Q: What are the two sequences?

The target is an archaeal ASCH domain-containing protein: MDFSQDWKKLDDRVFATIRIHKGELKYSPDENVEIVSPKKRFTANVLYSCSNKLKEIPMTFLQYDLEAKKGETRRDLYNKLAKRYPRSDPPEDDDTVTIYLLERL

The starting binder is a nanobody: QVQLVESGGGLVQPGGSLRLSCAASGFTFSDSAMIWVRQAPGKGPEWIAYIDKEGSVIRDDSTKGRFTISRDNAKNTLYLQMTSLKPEDTALYYCARFELGKSPFDYRGPGTQVTVSS

Here is the predicted structure of the unmutated complex.
């Protein structure tokens, strides 16, 4: 499971991440996954996962996942999220997303 | 001390309905996000539904349209309304207090069994 930055949440024993299902492999509960960022590499266990449409994800999860600044709107967060995906396939409201809750081993 | 106690499980026919309850005490329920999780024998835990303190919900795609999470802050109670039950819904269902960055296992109940069988 790759991260483009050394997000602050990666230092927590338990953290969450949102993944849009655009051909990426899904991870299953109780699976051990390797977490990889520019400076960090460790193993985590998938505690839970939950899938729904991107439009149904509460602002709290988007704000957490994208380390939102105060006052950022849902549109601002979608624009930040779009930077993680190909411009030919931007995030859309009806995309399936999975929220993963992970525990560092 | 945080306590969560689930009830409302039981044996039900396929196509049936159940309403699960989760009685909360030992914390400010109205300030907490809550989840329902289920676990069947030989499977990992499944996140079924989430509700935040403001009433915004996520329902997992696998139970889409059949399960509805709700809360009554005046009664410190969380609910899961289940309809159109299937044998694959057979599991131990438990509620948990959810907080980003913390383990929900620290703040969960013992669960209530739901068995869907002919």
């Amino acid at each position: 499971m790759d991260f483009s930055q050394d997000w602050k949440k990666l230092d927590d024993r338990v953290f969450a991440t949102i993944r849009i299902h655009k051909g990426e492999l899904k991870y299953s509960p109780d699976e051990n996954v390797e977490i990889v960022s520019p400076k960090k590499r460790f193993t985590a266990n998938v505690l839970y996962s939950c899938s729904n449409k991107l439009k149904e994800i509460p602002m709290t999860f988007l704000q957490y996942d994208l380390e939102a600044k105060k006052g950022e709107t849902r549109r601002d967060l979608y624009n930040k999220l779009a930077k993680r995906y190909p411009r030919s396939d931007p995030p859309e409201d009806d995309d399936t997303v999975t929220i993963y809750l992970l525990e560092r081993l | 001390q945080v306590q969560l106690v689930e009830s409302g499980g039981g044996l039900v026919q396929p196509g049936g309905s159940l309403r699960l309850s989760c009685a909360a005490s030992g914390f400010t329920f109205s300030d907490s996000a809550m989840i329902w999780v289920r676990q069947a024998p030989g499977k990992g835990p499944e996140w079924i539904a989430y509700i935040d303190k403001e009433g915004s919900v996520i329902r997992d795609d696998s139970t889409k349209g059949r399960f509805t999470i709700s809360r009554d802050n005046a009664k410190n109670t969380l609910y899961l309304q289940m309809t159109s039950l299937k044998p694959e819904d057979t599991a131990l269902y438990y509620c948990a207090r959810f907080e980003l960055g913390k383990s929900p296992f620290d703040y969960r109940g013992p669960g209530t069994q739901v068995t869907v069988s002919s």

Where do they meet?

A: Every structure and binding outcome here is a computed prediction, with no experimental measurement behind it. Residues are numbered sequentially along each chain, not by an antibody scheme.

The nanobody's framework lies against the target strand from Leu47 to Asn52, with its Val37, Pro45 and Trp47 gathered around target Tyr48. Its CDR2 loop covers target Pro58 and Phe61, while CDR3 reaches Leu47, Tyr48, Phe61, Tyr64 and Leu101. Each round mutates the template, meaning the best design so far.

Q: What do Y50F and D52T in CDR2 do?

A: Predicted binding is far weaker. In the template, Tyr50 rests against target Pro58 and Phe61, and Asp52 grazes Pro58. The mutations remove a hydroxyl and a negative charge, but the variant has no reliable pose, so neither can be singled out.

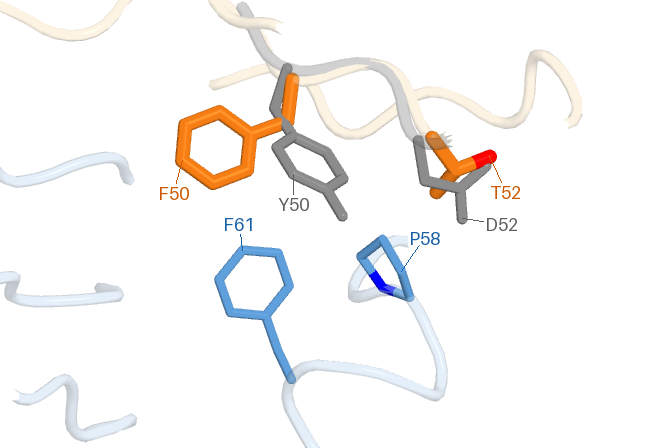
Y50F and D52T on the template's pose near target Pro58 and Phe61, with old side chains gray, new ones orange and target residues blue. Only one of the repeated predictions is pictured each time, with dashes for its possible hydrogen bonds; some don't hold up in repeat predictions, and the text doesn't count them.

Q: And P104V with F105T in CDR3?

A: The pair makes predicted binding stronger and enters the template. Binder Pro104 lay against target Tyr48 and Leu101, and Phe105 against Leu47 and Tyr48. Now Val104 has no steady contact and Thr105 only brushes Leu47. Elsewhere, binder Ile35 gains target Tyr48, while binder Tyr50 loses Pro58. These contacts don't readily explain the improvement, though replacing a rigid proline and a bulky ring may let the loop settle differently.

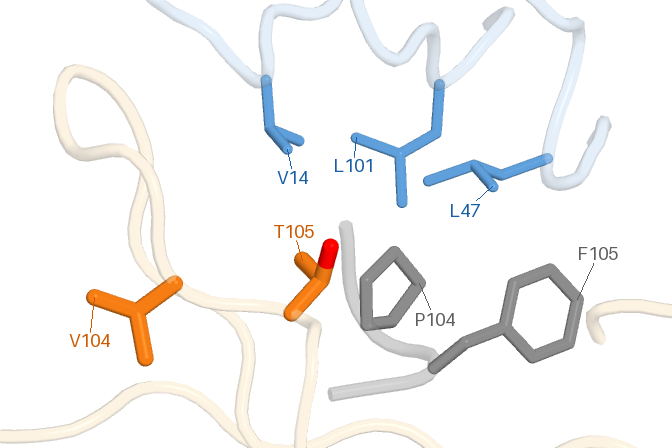
P104V and F105T near target Val14, Leu47 and Leu101, with the old binder overlaid on the new pose.

Q: What about L100T, also in CDR3?

A: It gives weaker predicted binding. Leucine and threonine both contact target Tyr64. The smaller, more polar threonine may bury less surface here while gaining no new partner.

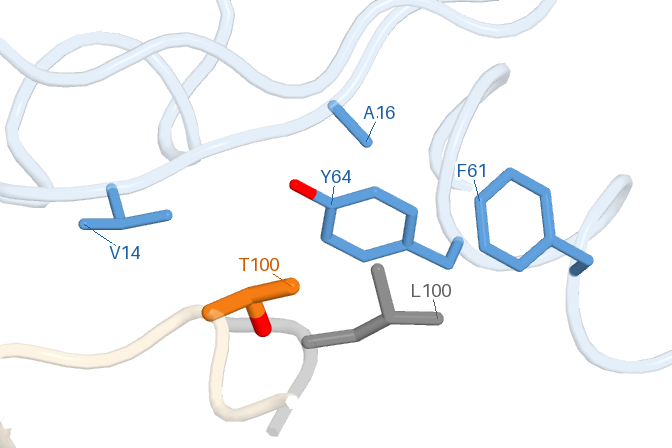
L100T beside target Val14, Ala16, Phe61 and Tyr64.

Q: And L100E?

A: Predicted binding becomes much weaker. The template's leucine meets target Tyr64, whereas the glutamate variant cannot be placed with confidence. A charge probably suits this largely nonpolar patch poorly.

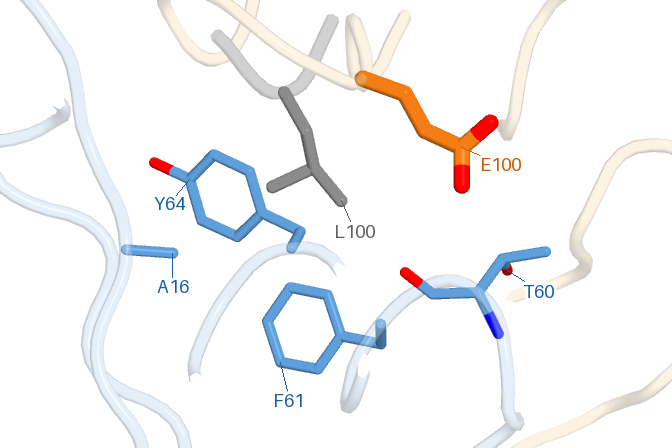
L100E with target Ala16, Thr60, Phe61 and Tyr64.

Q: How does I58F in CDR2 fare?

A: Predicted binding is stronger, and Phe58 joins the template. Isoleucine touched target Pro58, Phe61 and Ile99. The phenylalanine gives up Phe61, keeps the other two, and adds Cys50, Ser51, Asn52, Glu56 and Ile57. Binder Tyr50 also regains target Pro58. The broad ring appears to fill the space between the target's strand and the neighboring helix and loop.

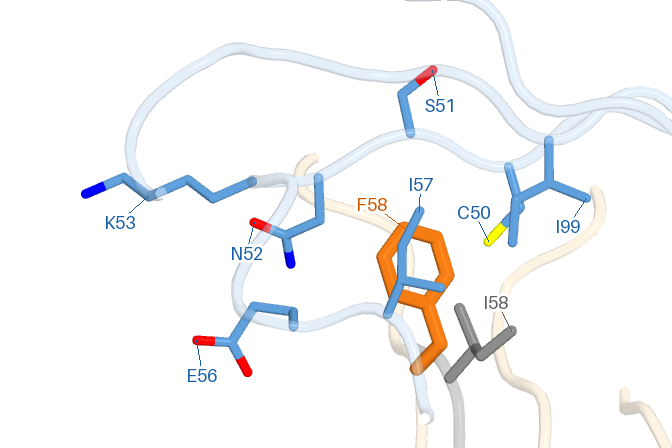
I58F among target Cys50, Ser51, Asn52, Lys53, Glu56, Ile57 and Ile99.

Q: What does L100T do on this template?

A: This time predicted binding is stronger, so the mutation is kept. Leu100 contacted target Phe15 and Tyr64; Thr100 holds both and adds Val14. Binder Val104 now also leans on Val14 and forms a backbone hydrogen bond to target Arg13.

The shorter side chain may let CDR3 draw closer to that strand. Since the same mutation was unfavorable before I58F, its value seems to depend on how Phe58 seats the binder.

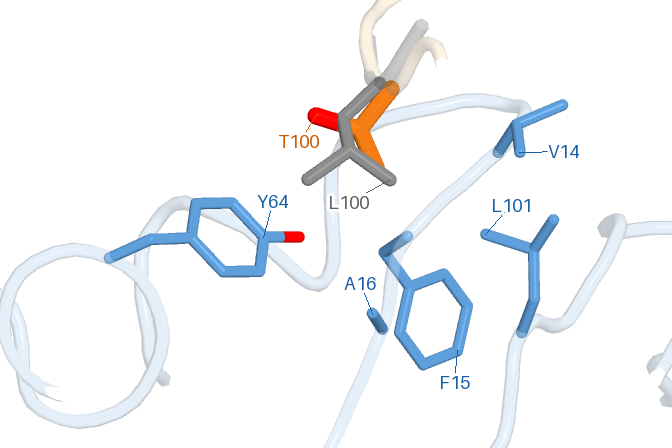
L100T with target Val14, Phe15, Ala16, Tyr64 and Leu101.

Q: What happens with G101Y next door?

A: Far weaker binding is predicted. Binder Gly101 makes backbone-to-backbone hydrogen bonds with target Arg13 and Val14, but tyrosine merely skims Asp12. Binder Thr100 also loses target Val14 and Phe15. Glycine's flexibility and lack of a side chain probably allow the close backbone pairing.

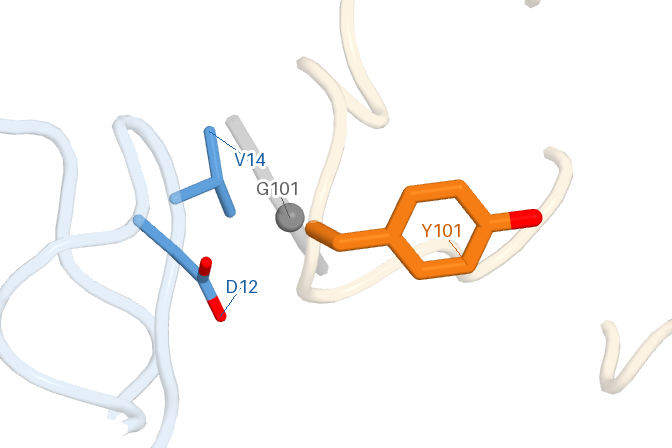
G101Y near target Asp12 and Val14.

Q: And Y50V together with F58L?

A: Predicted binding is much weaker, with no dependable pose. The template's Tyr50 covers target Pro58 and Phe61, and its Phe58 fills the adjoining space. Smaller aliphatic side chains may leave gaps, although the round cannot separate their effects.

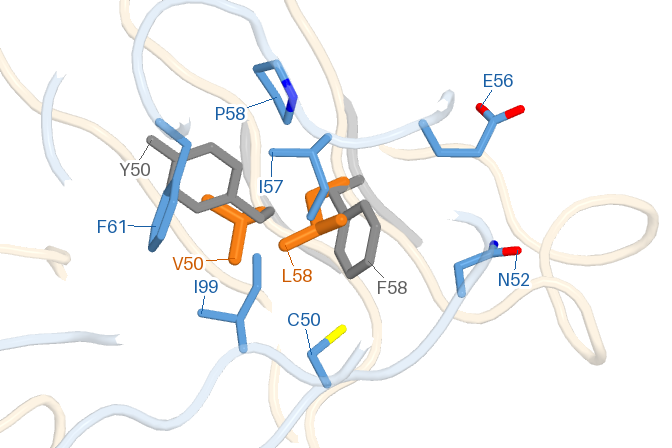
Y50V and F58L on the template's pose, with target Cys50, Asn52, Glu56, Ile57, Pro58, Phe61 and Ile99.

Q: What about Y50K alone?

A: That also leaves predicted binding far weaker. Tyrosine offers a flat face to target Pro58 and Phe61, which a flexible, charged lysine probably cannot imitate. The variant's pose is too uncertain to show new contacts.

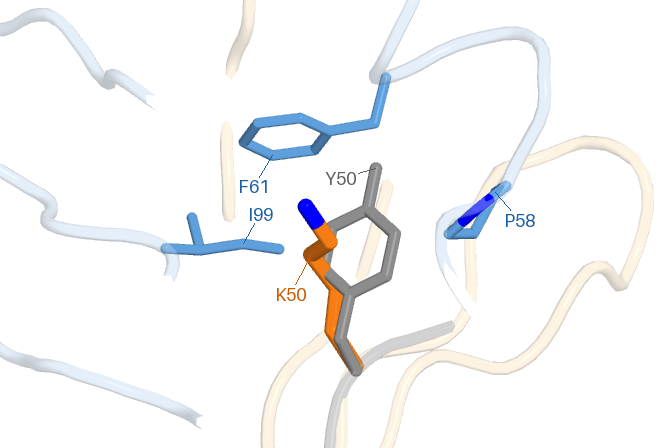
Y50K on the template's pose beside target Pro58, Phe61 and Ile99.

Q: What does D106V in CDR3 do?

A: Predicted binding is about the same, and the template keeps Asp106. The aspartate has no steady target contact, and valine only grazes target Val14 and Leu47, suggesting a position at the rim.

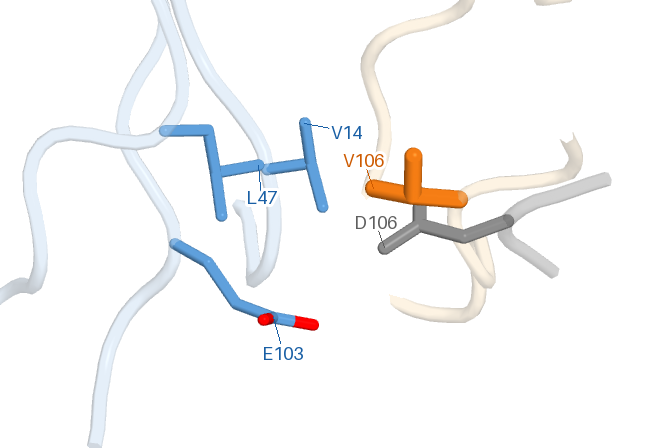
D106V near target Val14, Leu47 and Glu103.

Q: How about V57I in CDR2 with F98L in CDR3?

A: Together they make predicted binding far weaker, and no trustworthy pose emerges. Binder Val57 only brushed target Glu56 and Pro58, whereas Phe98 sat against target Phe61 and Leu101. Losing that ring is a plausible cause, but neither mutation is tested alone.

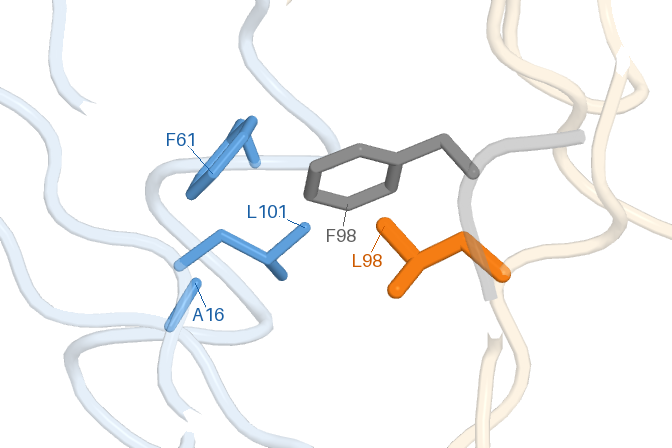
F98L with target Ala16, Phe61 and Leu101.

Q: And T100F?

A: Predicted binding is weaker. Phenylalanine keeps target Tyr64 but trades Val14 and Phe15 for Phe61, which binder Trp47 now touches too. Binder Gly101 and Val104 both lose their backbone hydrogen bonds to target Arg13. The extra bulk seems to shift CDR3 away from that strand.

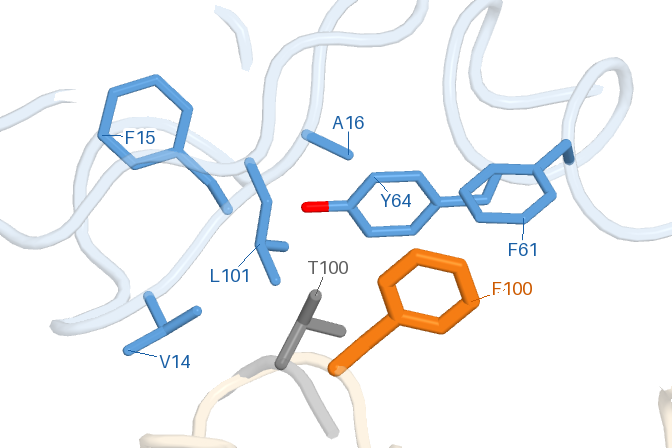
T100F among target Val14, Phe15, Ala16, Phe61, Tyr64 and Leu101.

Q: What comes of K102R in CDR3?

A: There is little change in predicted binding, so Lys102 stays. Lysine hydrogen-bonds to the backbone of target Asp11 and lies against Asp12. Arginine only lightly touches those two and Arg13. Either the lysine's bond contributes little, or the retained positive charge is enough near these acidic residues.

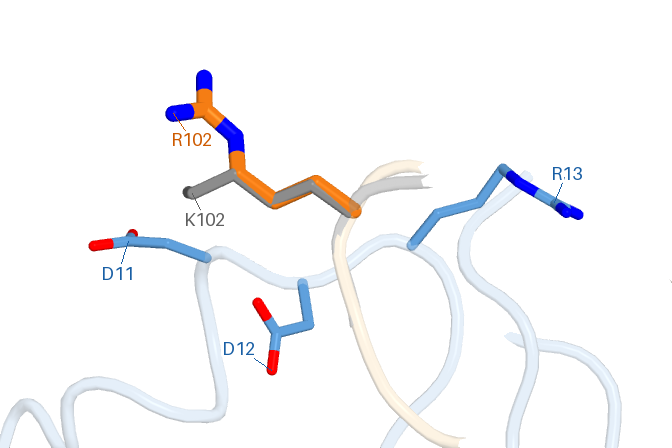
K102R beside target Asp11, Asp12 and Arg13.

Q: What about F58D?

A: Predicted binding is far weaker, and the binder shifts. Of the ring's partners, aspartate keeps only target Pro58. It now touches Met59, hydrogen-bonds to the backbones of Met59 and Thr60, and forms a salt bridge with target Arg74.

Binder Pro45 and Trp47 gain backbone bonds to target Ser51, but they and Val37 all lose target Tyr48. The new polar contacts apparently cannot repay the lost hydrophobic packing.

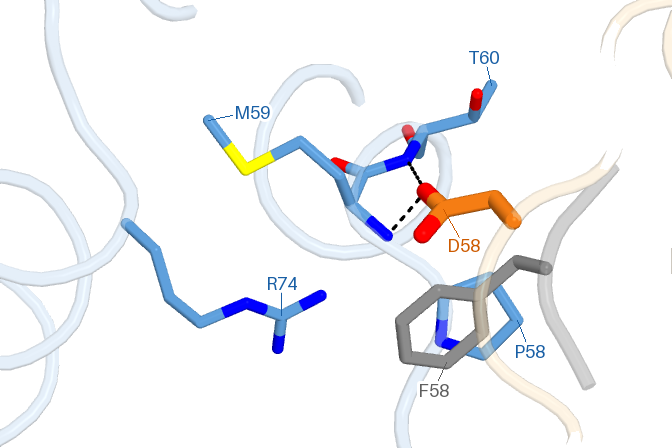
F58D with target Pro58, Met59, Thr60 and Arg74, the old binder overlaid on the new pose.

Q: And E99M in CDR3?

A: It leaves predicted binding essentially unchanged and is not kept. Both side chains only skim target Val14 and Leu101, so the more hydrophobic methionine seems to have little to grip.

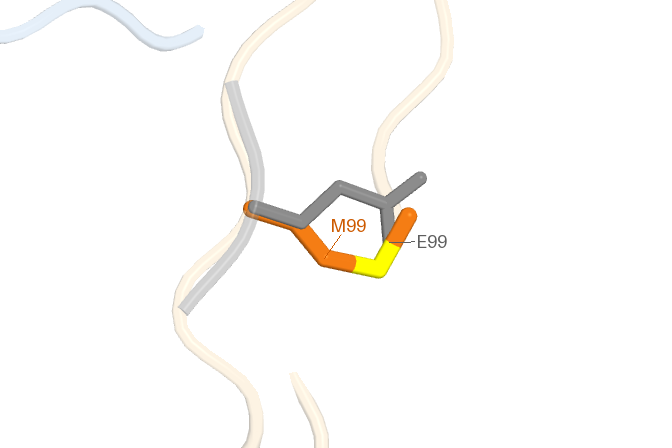
E99M, with no target residue close enough to draw.

Q: How does T100I fare?

A: Weaker binding is predicted. Isoleucine contacts target Phe61 and Tyr64, giving up threonine's Val14 and Phe15. Binder Gly101 and Val104 lose their bonds to target Arg13, and Val104 also leaves Val14. Isoleucine is branched like threonine, so small size or the hydroxyl likely matters more than branching.

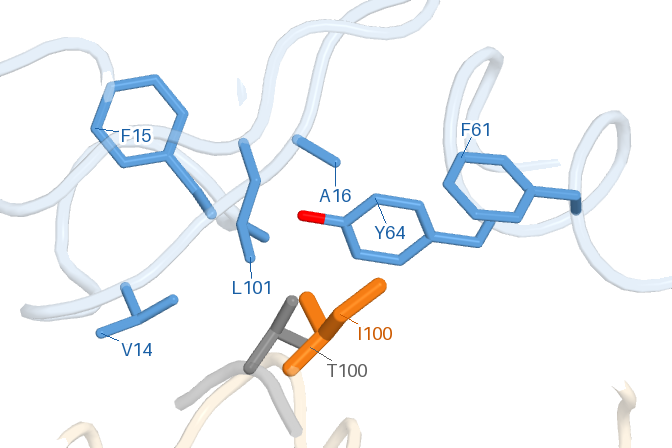
T100I among target Val14, Phe15, Ala16, Phe61, Tyr64 and Leu101.

Q: What does G101N do?

A: Predicted binding comes out weaker. Glycine's backbone pairing with target Arg13 and Val14 disappears, and asparagine finds no steady partner. Binder Thr100 loses target Val14 and Phe15, and Val104 its bond to Arg13. Even a modest side chain appears to disturb this loop.

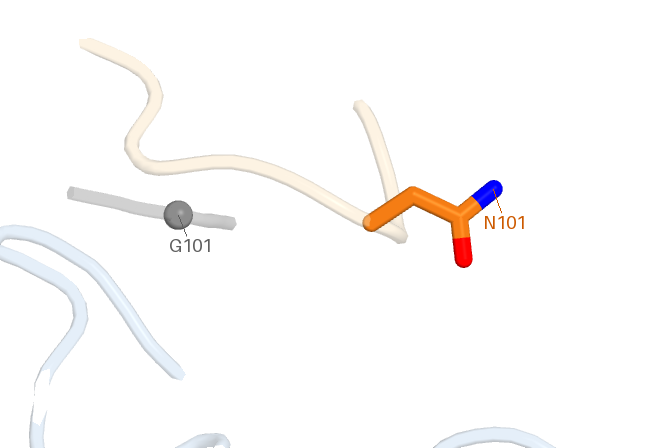
G101N, with the old binder overlaid on the new pose and no target residue near enough to draw.

Q: And F58I with T105P?

A: The combination makes predicted binding much weaker, without a reliable pose. Binder Phe58 had broad contacts, while Thr105 only grazed target Arg13. Removing the ring may cost packing and proline may constrain CDR3, but their shares are unknown.

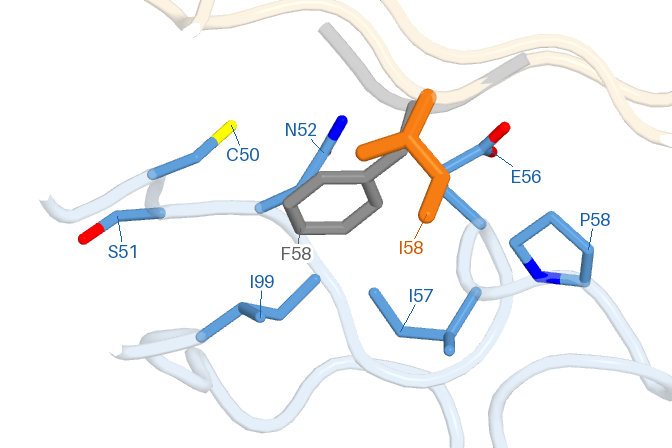
F58I with target Cys50, Ser51, Asn52, Glu56, Ile57, Pro58 and Ile99.

Q: What about F58I with V104E?

A: Again, predicted binding is far weaker. Binder Ile58 retains target Ile57, Pro58 and Ile99 but no longer reaches Cys50, Ser51, Asn52 or Glu56. Where Val104 bonded to target Arg13 and rested on Val14, glutamate just brushes Arg13. Binder Tyr50 also loses target Pro58. Both loops give up contacts, so either mutation could contribute.

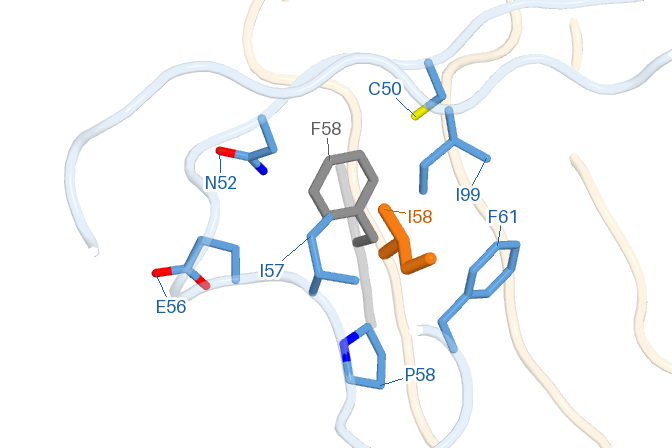
F58I with target Cys50, Asn52, Glu56, Ile57, Pro58, Phe61 and Ile99.

Q: Which design is best overall?

A: The template carrying I58F, L100T, P104V and F105T. Its predicted binding is far stronger than the starting nanobody's, and its interface is modelled with confidence.

Its sequence is: QVQLVESGGGLVQPGGSLRLSCAASGFTFSDSAMIWVRQAPGKGPEWIAYIDKEGSVFRDDSTKGRFTISRDNAKNTLYLQMTSLKPEDTALYYCARFETGKSVTDYRGPGTQVTVSS

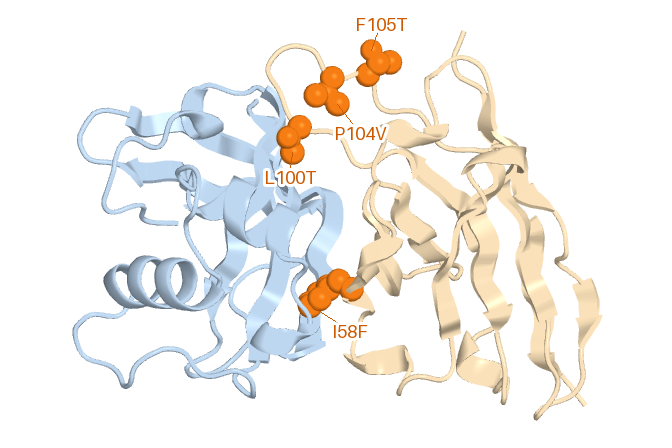
The final complex, with the target pale blue, the binder pale orange and the side chains that differ from the start as orange spheres.

Q: So what does this target want from a binder?

A: The predictions favor a hydrophobic center flanked by backbone hydrogen bonds. Binder Ile35, Val37, Pro45 and Trp47 surround target Tyr48, while binder residues 59 to 61 bond to target Ser51 and Asn52. Aromatic rings are favored at binder 58, between target Cys50, Pro58 and Ile99, and at binder 50, over target Pro58 and Phe61. A ring probably helps at binder 98 as well.

In CDR3, with Phe58 present, the predictions favor a small threonine at 100 and glycine at 101, which appear to let the loop, including Val104, lie along target Arg13 and Val14. Binder positions 99, 102 and 106 tolerate the mutations tried, without gain. The things to avoid are charge at 50, 58 or 100, a smaller residue at 58, bulk at 100 once Phe58 is in place, and a side chain at 101.